# Exploring a minibinder's interface with an isochorismatase-like protein

The starting design is a helical minibinder of 67 residues that rests its second and third helices against an isochorismatase-like domain-containing protein from Bacillota. All structures and binding effects described here are computed, not measured.

Target sequence: MKIENSIFLLLDMQERLVPAMYEKEKLEKSTEILLKGMNELSIPVIYTEQYPKGLGNTIDSLKKELKDAKYFSKVEFSAFDTIKEEILKLKDKSRDCVIVSGAETHICVYQTIRALIENGFKVYVPFETVGSRSRCNIENGLSLIRELGASVTNVETILFDLIKTSKHESFKAISTLIK

Starting design: GSPYDTPESRADRAAVEKRDPAGFDLLRDAVREILGSGDEDRAAALINLLAYFLGLSPRTIRSFADA

Here is the predicted structure of the unmutated complex.
């Protein structure tokens, strides 16, 4: 994957959902690191909220990094139809690789990834950046996601795969995020 | 009251208010708006969505209109 063909999609990391997630502190921190990396590399960011009137807005630690991101709210579990116009516009500009993070792994994340793959996107999922209320649902959700043909990766692997070399202008910033 | 305002749903609402007062207010206002819309199919769908993601029964969610 390359910086110039990537999109970052962040799903439903909301105030009334994240506190119930298995290992929520690791989920929040890993996602913050990845999002800062996406902004460092100028990768376009789309983020969604599931019915924010009832479930609250995106958590403050991530919201600070989303000022320039494209925002959508939804009541559908899959985000695809909600974001379709925007993500297809990016695909028309040769951005067909989508990095997906958020909650819940086995519901909104899974159904969104299925729709992305059906619509010709290559999908990458850093496992630290997806969550569900139970470990079993995270593990089974990731298994289903692999079966769909998505690449399950991790934050360090994907960031280094994007920059390719320690000579990249962002190498110091990226390596500092990881440490 | 309503058929949803029971000793059980009052206990559930009290627990939410204690652990998350801002979340309590948010949920009360959302449920009142949902039930006031007049679209019962949409209301049922949103009540069930909230019940699932918040880990409460649909009866308890509806009872927030009585809070």
């Amino acid at each position: 994957m390359k910086i110039e063909n990537s999109i970052f999609l962040l799903l439903d990391m909301q105030e009334r959902l994240v506190p119930a997630m298995y290992e929520k502190e690791k989920l929040e921190k890993s996602t913050e690191i990845l999002l800062k990396g996406m902004n460092e590399l100028s990768i376009p960011v789309i983020y969604t909220e599931q019915y924010p009137k009832g479930l609250g807005n995106t958590i403050d630690s991530l919201k600070k990094e989303l000022k320039d991101a494209k925002y959508f709210s939804k009541v559908e579990f899959s985000a695809f139809d909600t974001i379709k116009e925007e993500i297809l516009k990016l695909k028309d500009k040769s951005r067909d690789c989508v990095i997906v993070s958020g909650a819940e792994t086995h519901i909104c994340v899974y159904q969104t990834i299925r729709a992305l793959i059906e619509n010709g996107f290559k999908v990458y999922v850093p496992f630290e950046t997806v969550g569900s209320r139970s470990r079993c649902n995270i593990e089974n959700g990731l298994s289903l996601i692999r079966e769909l043909g998505a690449s399950v990766t991790n934050v360090e692997t994907i960031l280094f795969d994007l920059i390719k070399t320690s000579k990249h202008e962002s190498f110091k910033a990226i390596s500092t995020l990881i440490k | 009251g309503s058929p949803y305002d029971t000793p059980e749903s009052r206990a559930d609402r009290a627990a939410v208010e204690k652990r998350d007062p801002a979340g309590f207010d948010l949920l009360r206002d959302a449920v009142r708006e949902i039930l006031g819309s007049g679209d019962e199919d949409r209301a049922a769908a949103l009540i069930n969505l909230l019940a699932y993601f918040l880990g409460l029964s649909p009866r308890t969610i509806r009872s927030f209109a009585d809070a």

The binder's Ile34, Leu46, Leu49 and Leu50 gather around the target's Tyr51. Binder Phe53 sits among the target's Leu17, Gln50, Leu55 and Phe77, while binder Tyr52 lies against target Ile107 and Arg133. Salt bridges join binder Asp20 to target Arg16, and binder Glu33 to target Lys53.

Every swap is in the binder, and each step is made from, and compared with, the working design, the best so far.

## Alanine 22 to tyrosine, isoleucine 34 to tyrosine

Is binding better after these swaps, or not?

Prediction: It's far worse. In helix 2, Ala22 only grazes target Arg16, while Ile34 rests on target Tyr51. The variant has no reliable placement on the target. A bulky ring may crowd either site, but the effects can't be separated. Neither swap is kept.

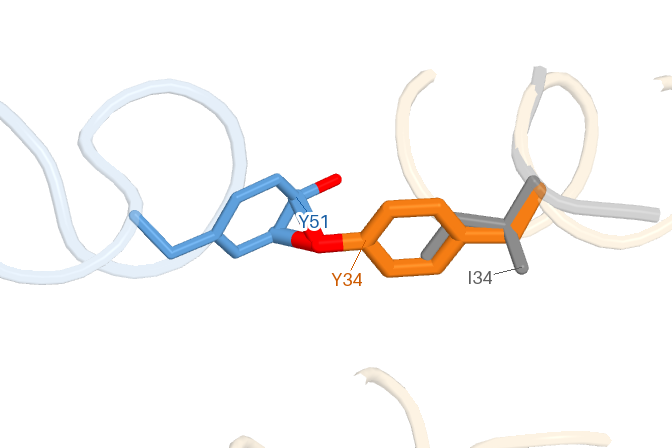
Isoleucine 34 to tyrosine beside target Tyr51, with the old side chain gray, the new one orange and the target blue. Only one of the repeated predictions is pictured each time, with dashes for its possible hydrogen bonds; the text goes by what most predictions agree on, which may be fewer bonds.

## Alanine 30 to phenylalanine, tyrosine 52 to tryptophan

Which direction does affinity move with these larger side chains?

Prediction: Sharply downward. Ala30 in helix 2 brushes the target's Tyr51, Lys53 and Gly54, and binder Tyr52 in helix 3 hydrogen-bonds to target Arg133. With both enlarged, no convincing complex emerges. Position 30 may lack room for a ring, though this step doesn't isolate it. Both swaps are dropped.

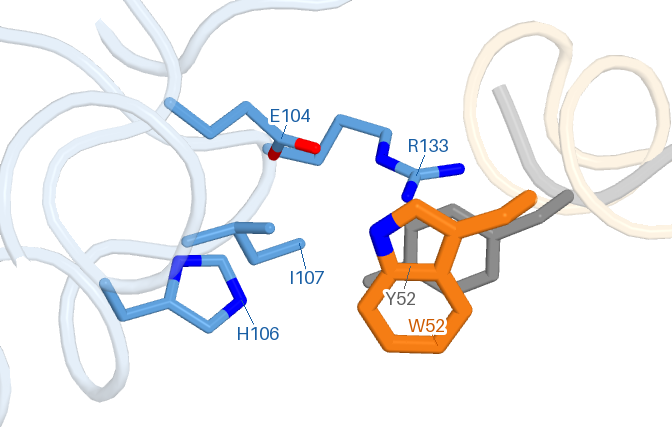
Tyrosine 52 to tryptophan near the target's Glu104, His106, Ile107 and Arg133.

## Leucine 26 to glutamine

Would you expect this swap to help the binder engage the target?

Prediction: Yes, it should help. Leu26 in helix 2 leans on the target's Lys53 and Gly54, whereas glutamine hydrogen-bonds to target Arg16. Binder Ala30 also settles against target Lys53, although binder Tyr52 now hydrogen-bonds to target Arg133 only through the backbone. An amide probably suits this charged neighborhood better than a hydrocarbon does. Gln26 joins the working design.

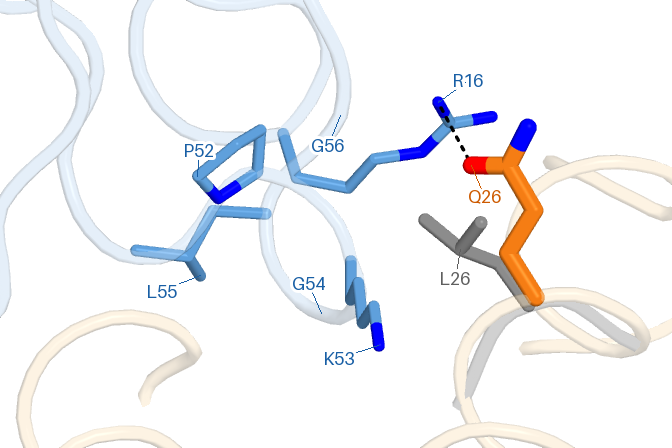
Leucine 26 to glutamine among the target's Arg16, Lys53 and Gly54.

## Phenylalanine 53 to methionine, leucine 54 to tryptophan

What is your verdict on this pair: a help, a hindrance, or neither?

Prediction: A major hindrance. Phe53 in helix 3 occupies the target's largely hydrophobic pocket of Leu17, Gln50, Leu55 and Phe77, and binder Leu54 meets target Arg16 and Leu55. Afterward the binder's position is uncertain. Removing the ring while adding bulk next door plausibly spoils the fit. The working design stands.

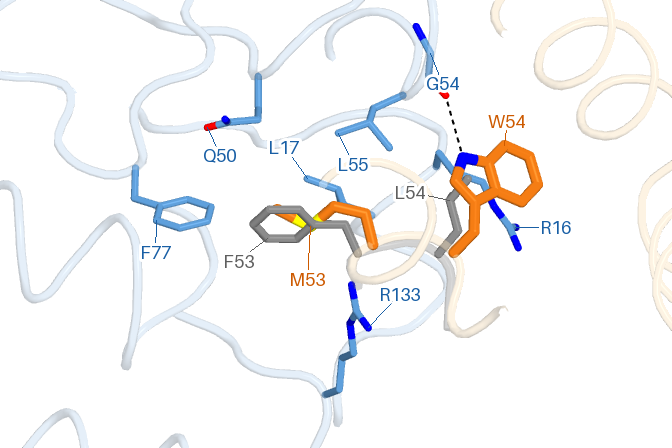
Phenylalanine 53 to methionine and leucine 54 to tryptophan, with the target's Arg16, Leu17, Leu55 and Phe77.

## Alanine 11 to arginine

Is binding preserved in this variant?

Prediction: Yes, essentially preserved. Neither residue makes lasting contact with the target from this spot in helix 1, so the new charge presumably finds no partner there. Ala11 stays.

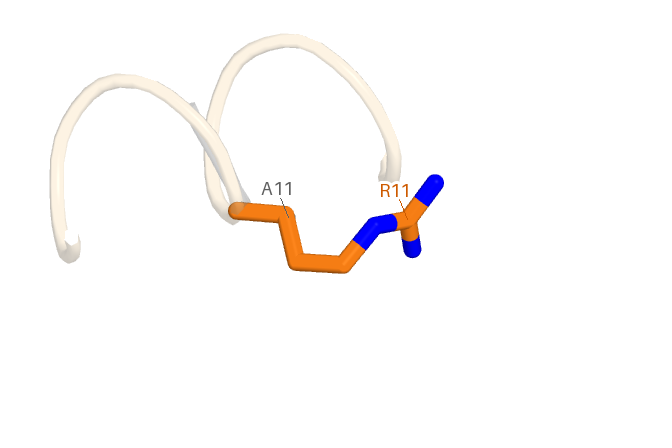
Alanine 11 to arginine, with no target residue close enough to draw.

## Leucine 49 to methionine, glycine 55 to aspartate

Hypothetically, would these swaps make binding worse or better?

Prediction: Better. Leu49 in helix 3 contacts the target's Gln50 and Val75, while the more flexible methionine lies against target Tyr51. Binder position 55, in a loop, only skims target Arg133 before and after. Either the new packing or a loose attraction between aspartate and arginine could contribute, and both swaps are carried forward.

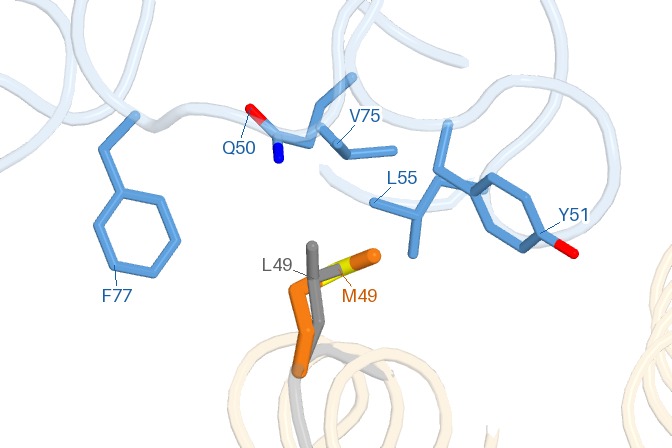
Leucine 49 to methionine near the target's Gln50, Tyr51 and Val75.

## Leucine 27 to arginine, alanine 30 to arginine

Is binding better with these arginines in helix 2, or not?

Prediction: No, it's much worse. Leu27 lightly touches target Gly54, and binder Ala30 sits against target Lys53. The variant finds no dependable binding arrangement. Long, positive side chains may crowd this surface and repel the target's lysine. Neither is kept.

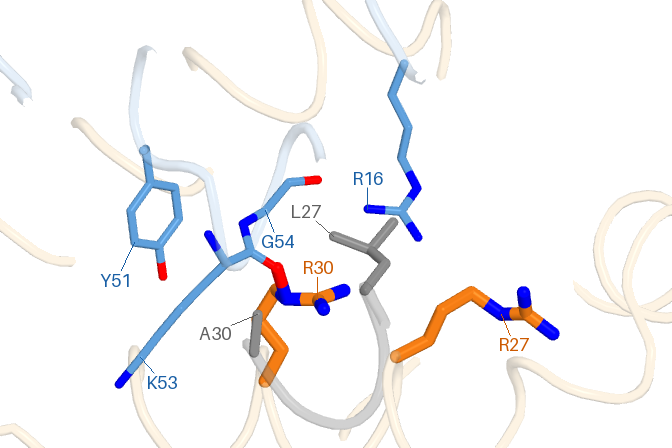
Leucine 27 to arginine and alanine 30 to arginine, with the target's Arg16, Tyr51, Lys53 and Gly54.

## Isoleucine 34 to leucine, leucine 46 to alanine

Which way does affinity move with this pair?

Prediction: Downward. Both original residues press on target Tyr51. Leu34 maintains that contact, but Ala46 in helix 3 loses it, and binder Phe53 parts from target Gln50. Shortening residue 46 is the likelier cause, since a methyl group can cover little of the tyrosine. The pair is set aside.

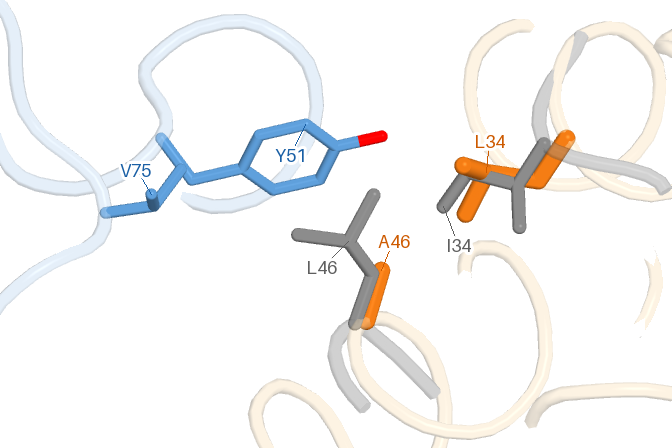
Isoleucine 34 to leucine and leucine 46 to alanine beside the target's Tyr51 and Val75.

## Alanine 22 to glutamate, methionine 49 to leucine

Would you expect these swaps to help engagement?

Prediction: No, engagement seems unaffected. Glu22, like alanine, merely grazes target Arg16 and forms no salt bridge. Binder residue 49 shifts from target Tyr51 back to target Gln50 and Val75. Unless the swaps offset each other, leucine and methionine serve about equally here. The working design retains Ala22 and Met49.

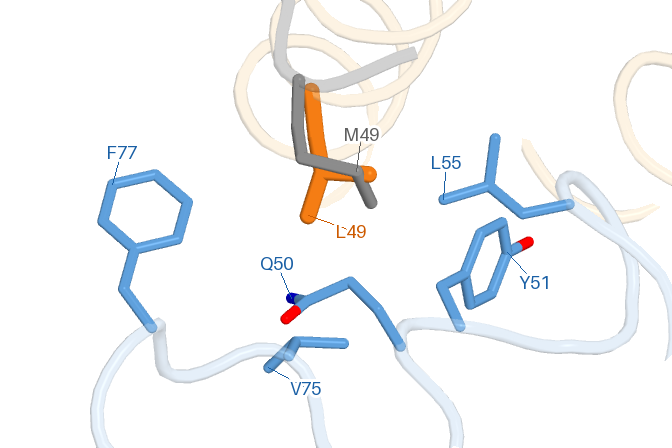
Methionine 49 to leucine near the target's Gln50, Tyr51 and Val75.

## Tyrosine 52 to tryptophan, aspartate 55 to asparagine

Are these swaps a help, a hindrance, or neither for binding?

Prediction: Neither, really. Trp52 keeps the backbone hydrogen bond to target Arg133 but gives up tyrosine's packing against target Ile107 and Arg133. Binder Asn55, like aspartate, hardly reaches that arginine. The contacts don't explain why the lost packing is tolerated, but the result points to Phe30 as the likelier problem in the earlier pairing with Trp52. Tyr52 and Asp55 stay.

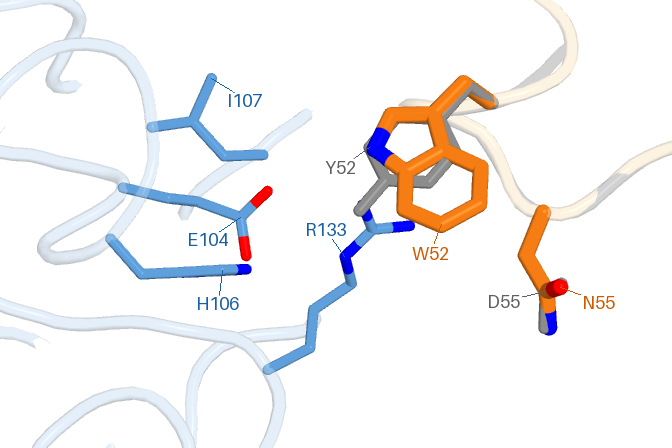
Tyrosine 52 to tryptophan and aspartate 55 to asparagine, with the target's Glu104, His106, Ile107 and Arg133.

## Serine 9 to alanine

Is binding preserved without this hydroxyl group?

Prediction: Yes, it's about the same. This helix 1 position has no persistent target contact with either side chain, which probably explains the indifference. Ser9 remains.

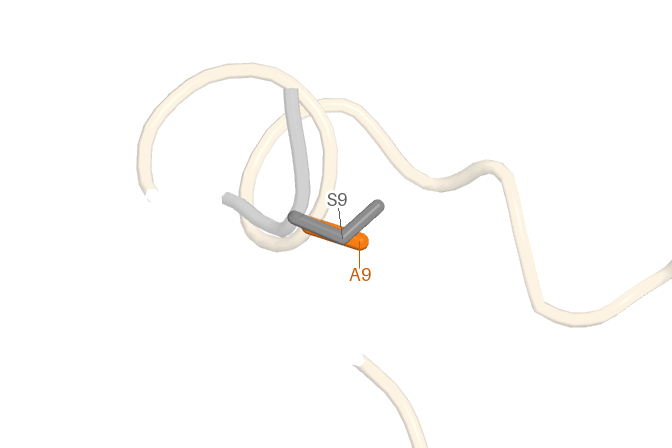
Serine 9 to alanine, with no target residue near enough to show.

## Glutamine 26 to leucine, methionine 49 to leucine

Would restoring both leucines make binding worse or better?

Prediction: Worse. Residue 26 trades its hydrogen bond to target Arg16 for contact with target Lys53, which binder Ala30 no longer rests on. Binder Leu49 still meets target Tyr51 and adds target Gln50 and Val75. Since Gln26 helps in the step that tests it alone, its loss is the probable cause. Gln26 and Met49 stay.

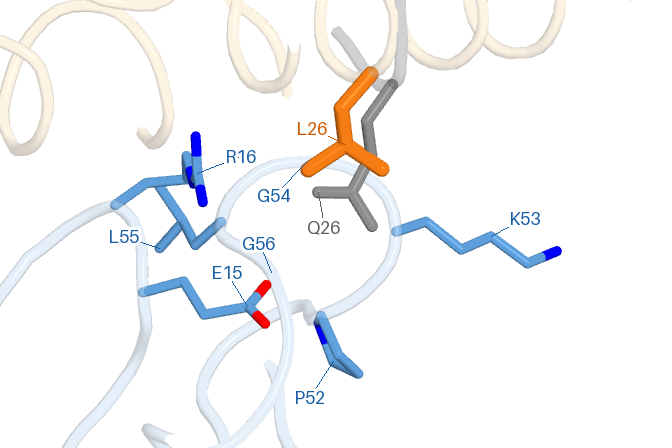
Glutamine 26 to leucine among the target's Arg16, Lys53 and Gly54.

## Leucine 50 to threonine, phenylalanine 53 to glycine

Is binding better with these smaller residues in helix 3, or not?

Prediction: It's worse, by a wide margin. Leu50 covers the target's Tyr51, Gly54 and Leu55, and binder Phe53 fills the neighboring pocket. Without them, the binder can't be placed with confidence. The swaps remove much hydrophobic surface and may also loosen the helix. Both are discarded.

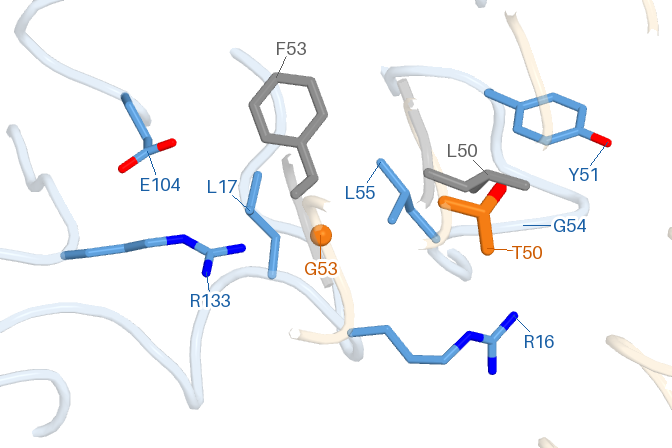
Leucine 50 to threonine and phenylalanine 53 to glycine, with the target's Leu17, Tyr51, Gly54 and Leu55.

## Phenylalanine 53 to tyrosine

Which direction does affinity move when this ring gains a hydroxyl?

Prediction: Downward. Tyrosine still contacts the target's Leu17, Leu55 and Phe77, but loses target Gln50 and the backbone hydrogen bond to target Arg133. Binder Met49 picks up the Gln50 contact, apparently without making up the difference. The hydroxyl may be awkward to bury, nudging the residue out of position. Phe53 stays.

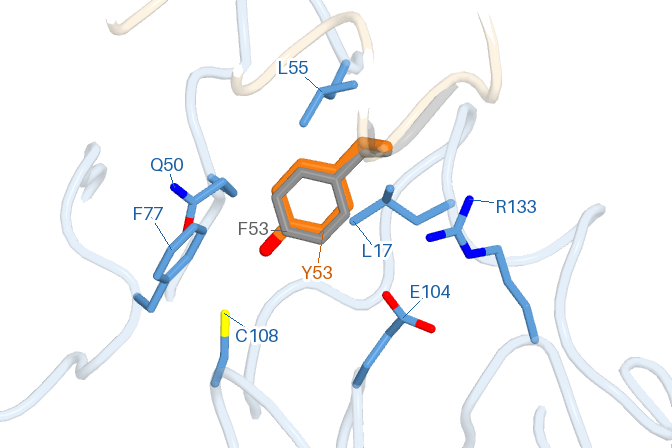
Phenylalanine 53 to tyrosine among the target's Leu17, Gln50, Leu55, Phe77 and Arg133.

## Tyrosine 4 to aspartate, isoleucine 34 to leucine

Would you expect this pair to help the binder engage?

Prediction: Yes, it should. Position 4, in a loop, has no stable target contact either way, and Leu34 rests on target Tyr51 as isoleucine does. The differences appear elsewhere. Binder Met49 gains target Gln50, binder Tyr52 recovers its lost hydrogen bond to target Arg133, and binder Phe53 exchanges target Gln50 for target Ile107.

Leucine's different branching might reseat the helices, or aspartate might act indirectly, but neither swap is tested alone. Both enter the working design.

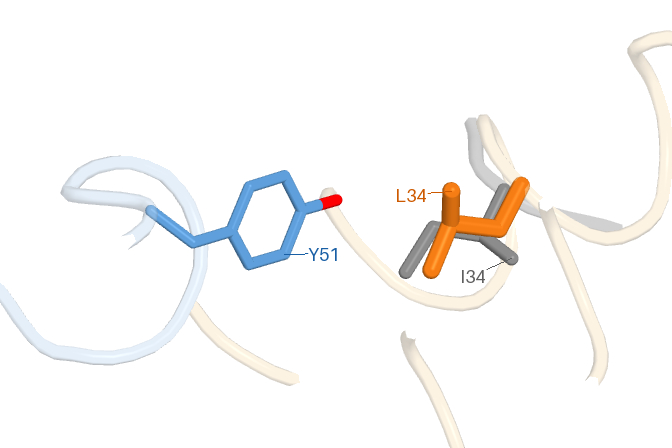
Isoleucine 34 to leucine beside target Tyr51.

## The resulting design

The best design overall combines tyrosine 4 to aspartate, leucine 26 to glutamine, isoleucine 34 to leucine, leucine 49 to methionine and glycine 55 to aspartate. It is predicted to bind far better than the start, with a confidently modelled interface.

Final design: GSPDDTPESRADRAAVEKRDPAGFDQLRDAVRELLGSGDEDRAAALINMLAYFLDLSPRTIRSFADA

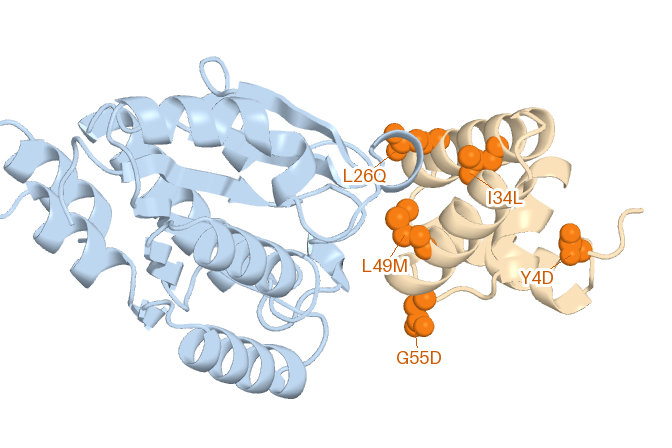
The whole final complex, with the target pale blue, the binder pale orange and the side chains that differ from the start as orange spheres.

## What does this target want from a binder?

The predictions favor a hydrophobic center. At binder position 53, phenylalanine suits the target's Leu17, Leu55, Phe77 and Ile107 better than tyrosine does, with binder Leu50 and Leu54 alongside. Around target Tyr51, they favor medium-sized nonpolar side chains: leucine at binder positions 34 and 46, and methionine or perhaps leucine at 49.

At the rim, they favor polar partners for the target's positive charges. Glutamine at binder position 26, hydrogen-bonded to target Arg16, is the clearest individual gain. Binder Asp20 and Glu33 retain their salt bridges to target Arg16 and Lys53, though neither is varied, and binder Tyr52 hydrogen-bonds to target Arg133.

The predictions disfavor shrinking the central side chains, placing bulky or positive residues around binder Ala30, and adding large rings at binder positions 34 or 54, although these warnings all rest on paired swaps. The swaps tried in helix 1 make little predicted difference.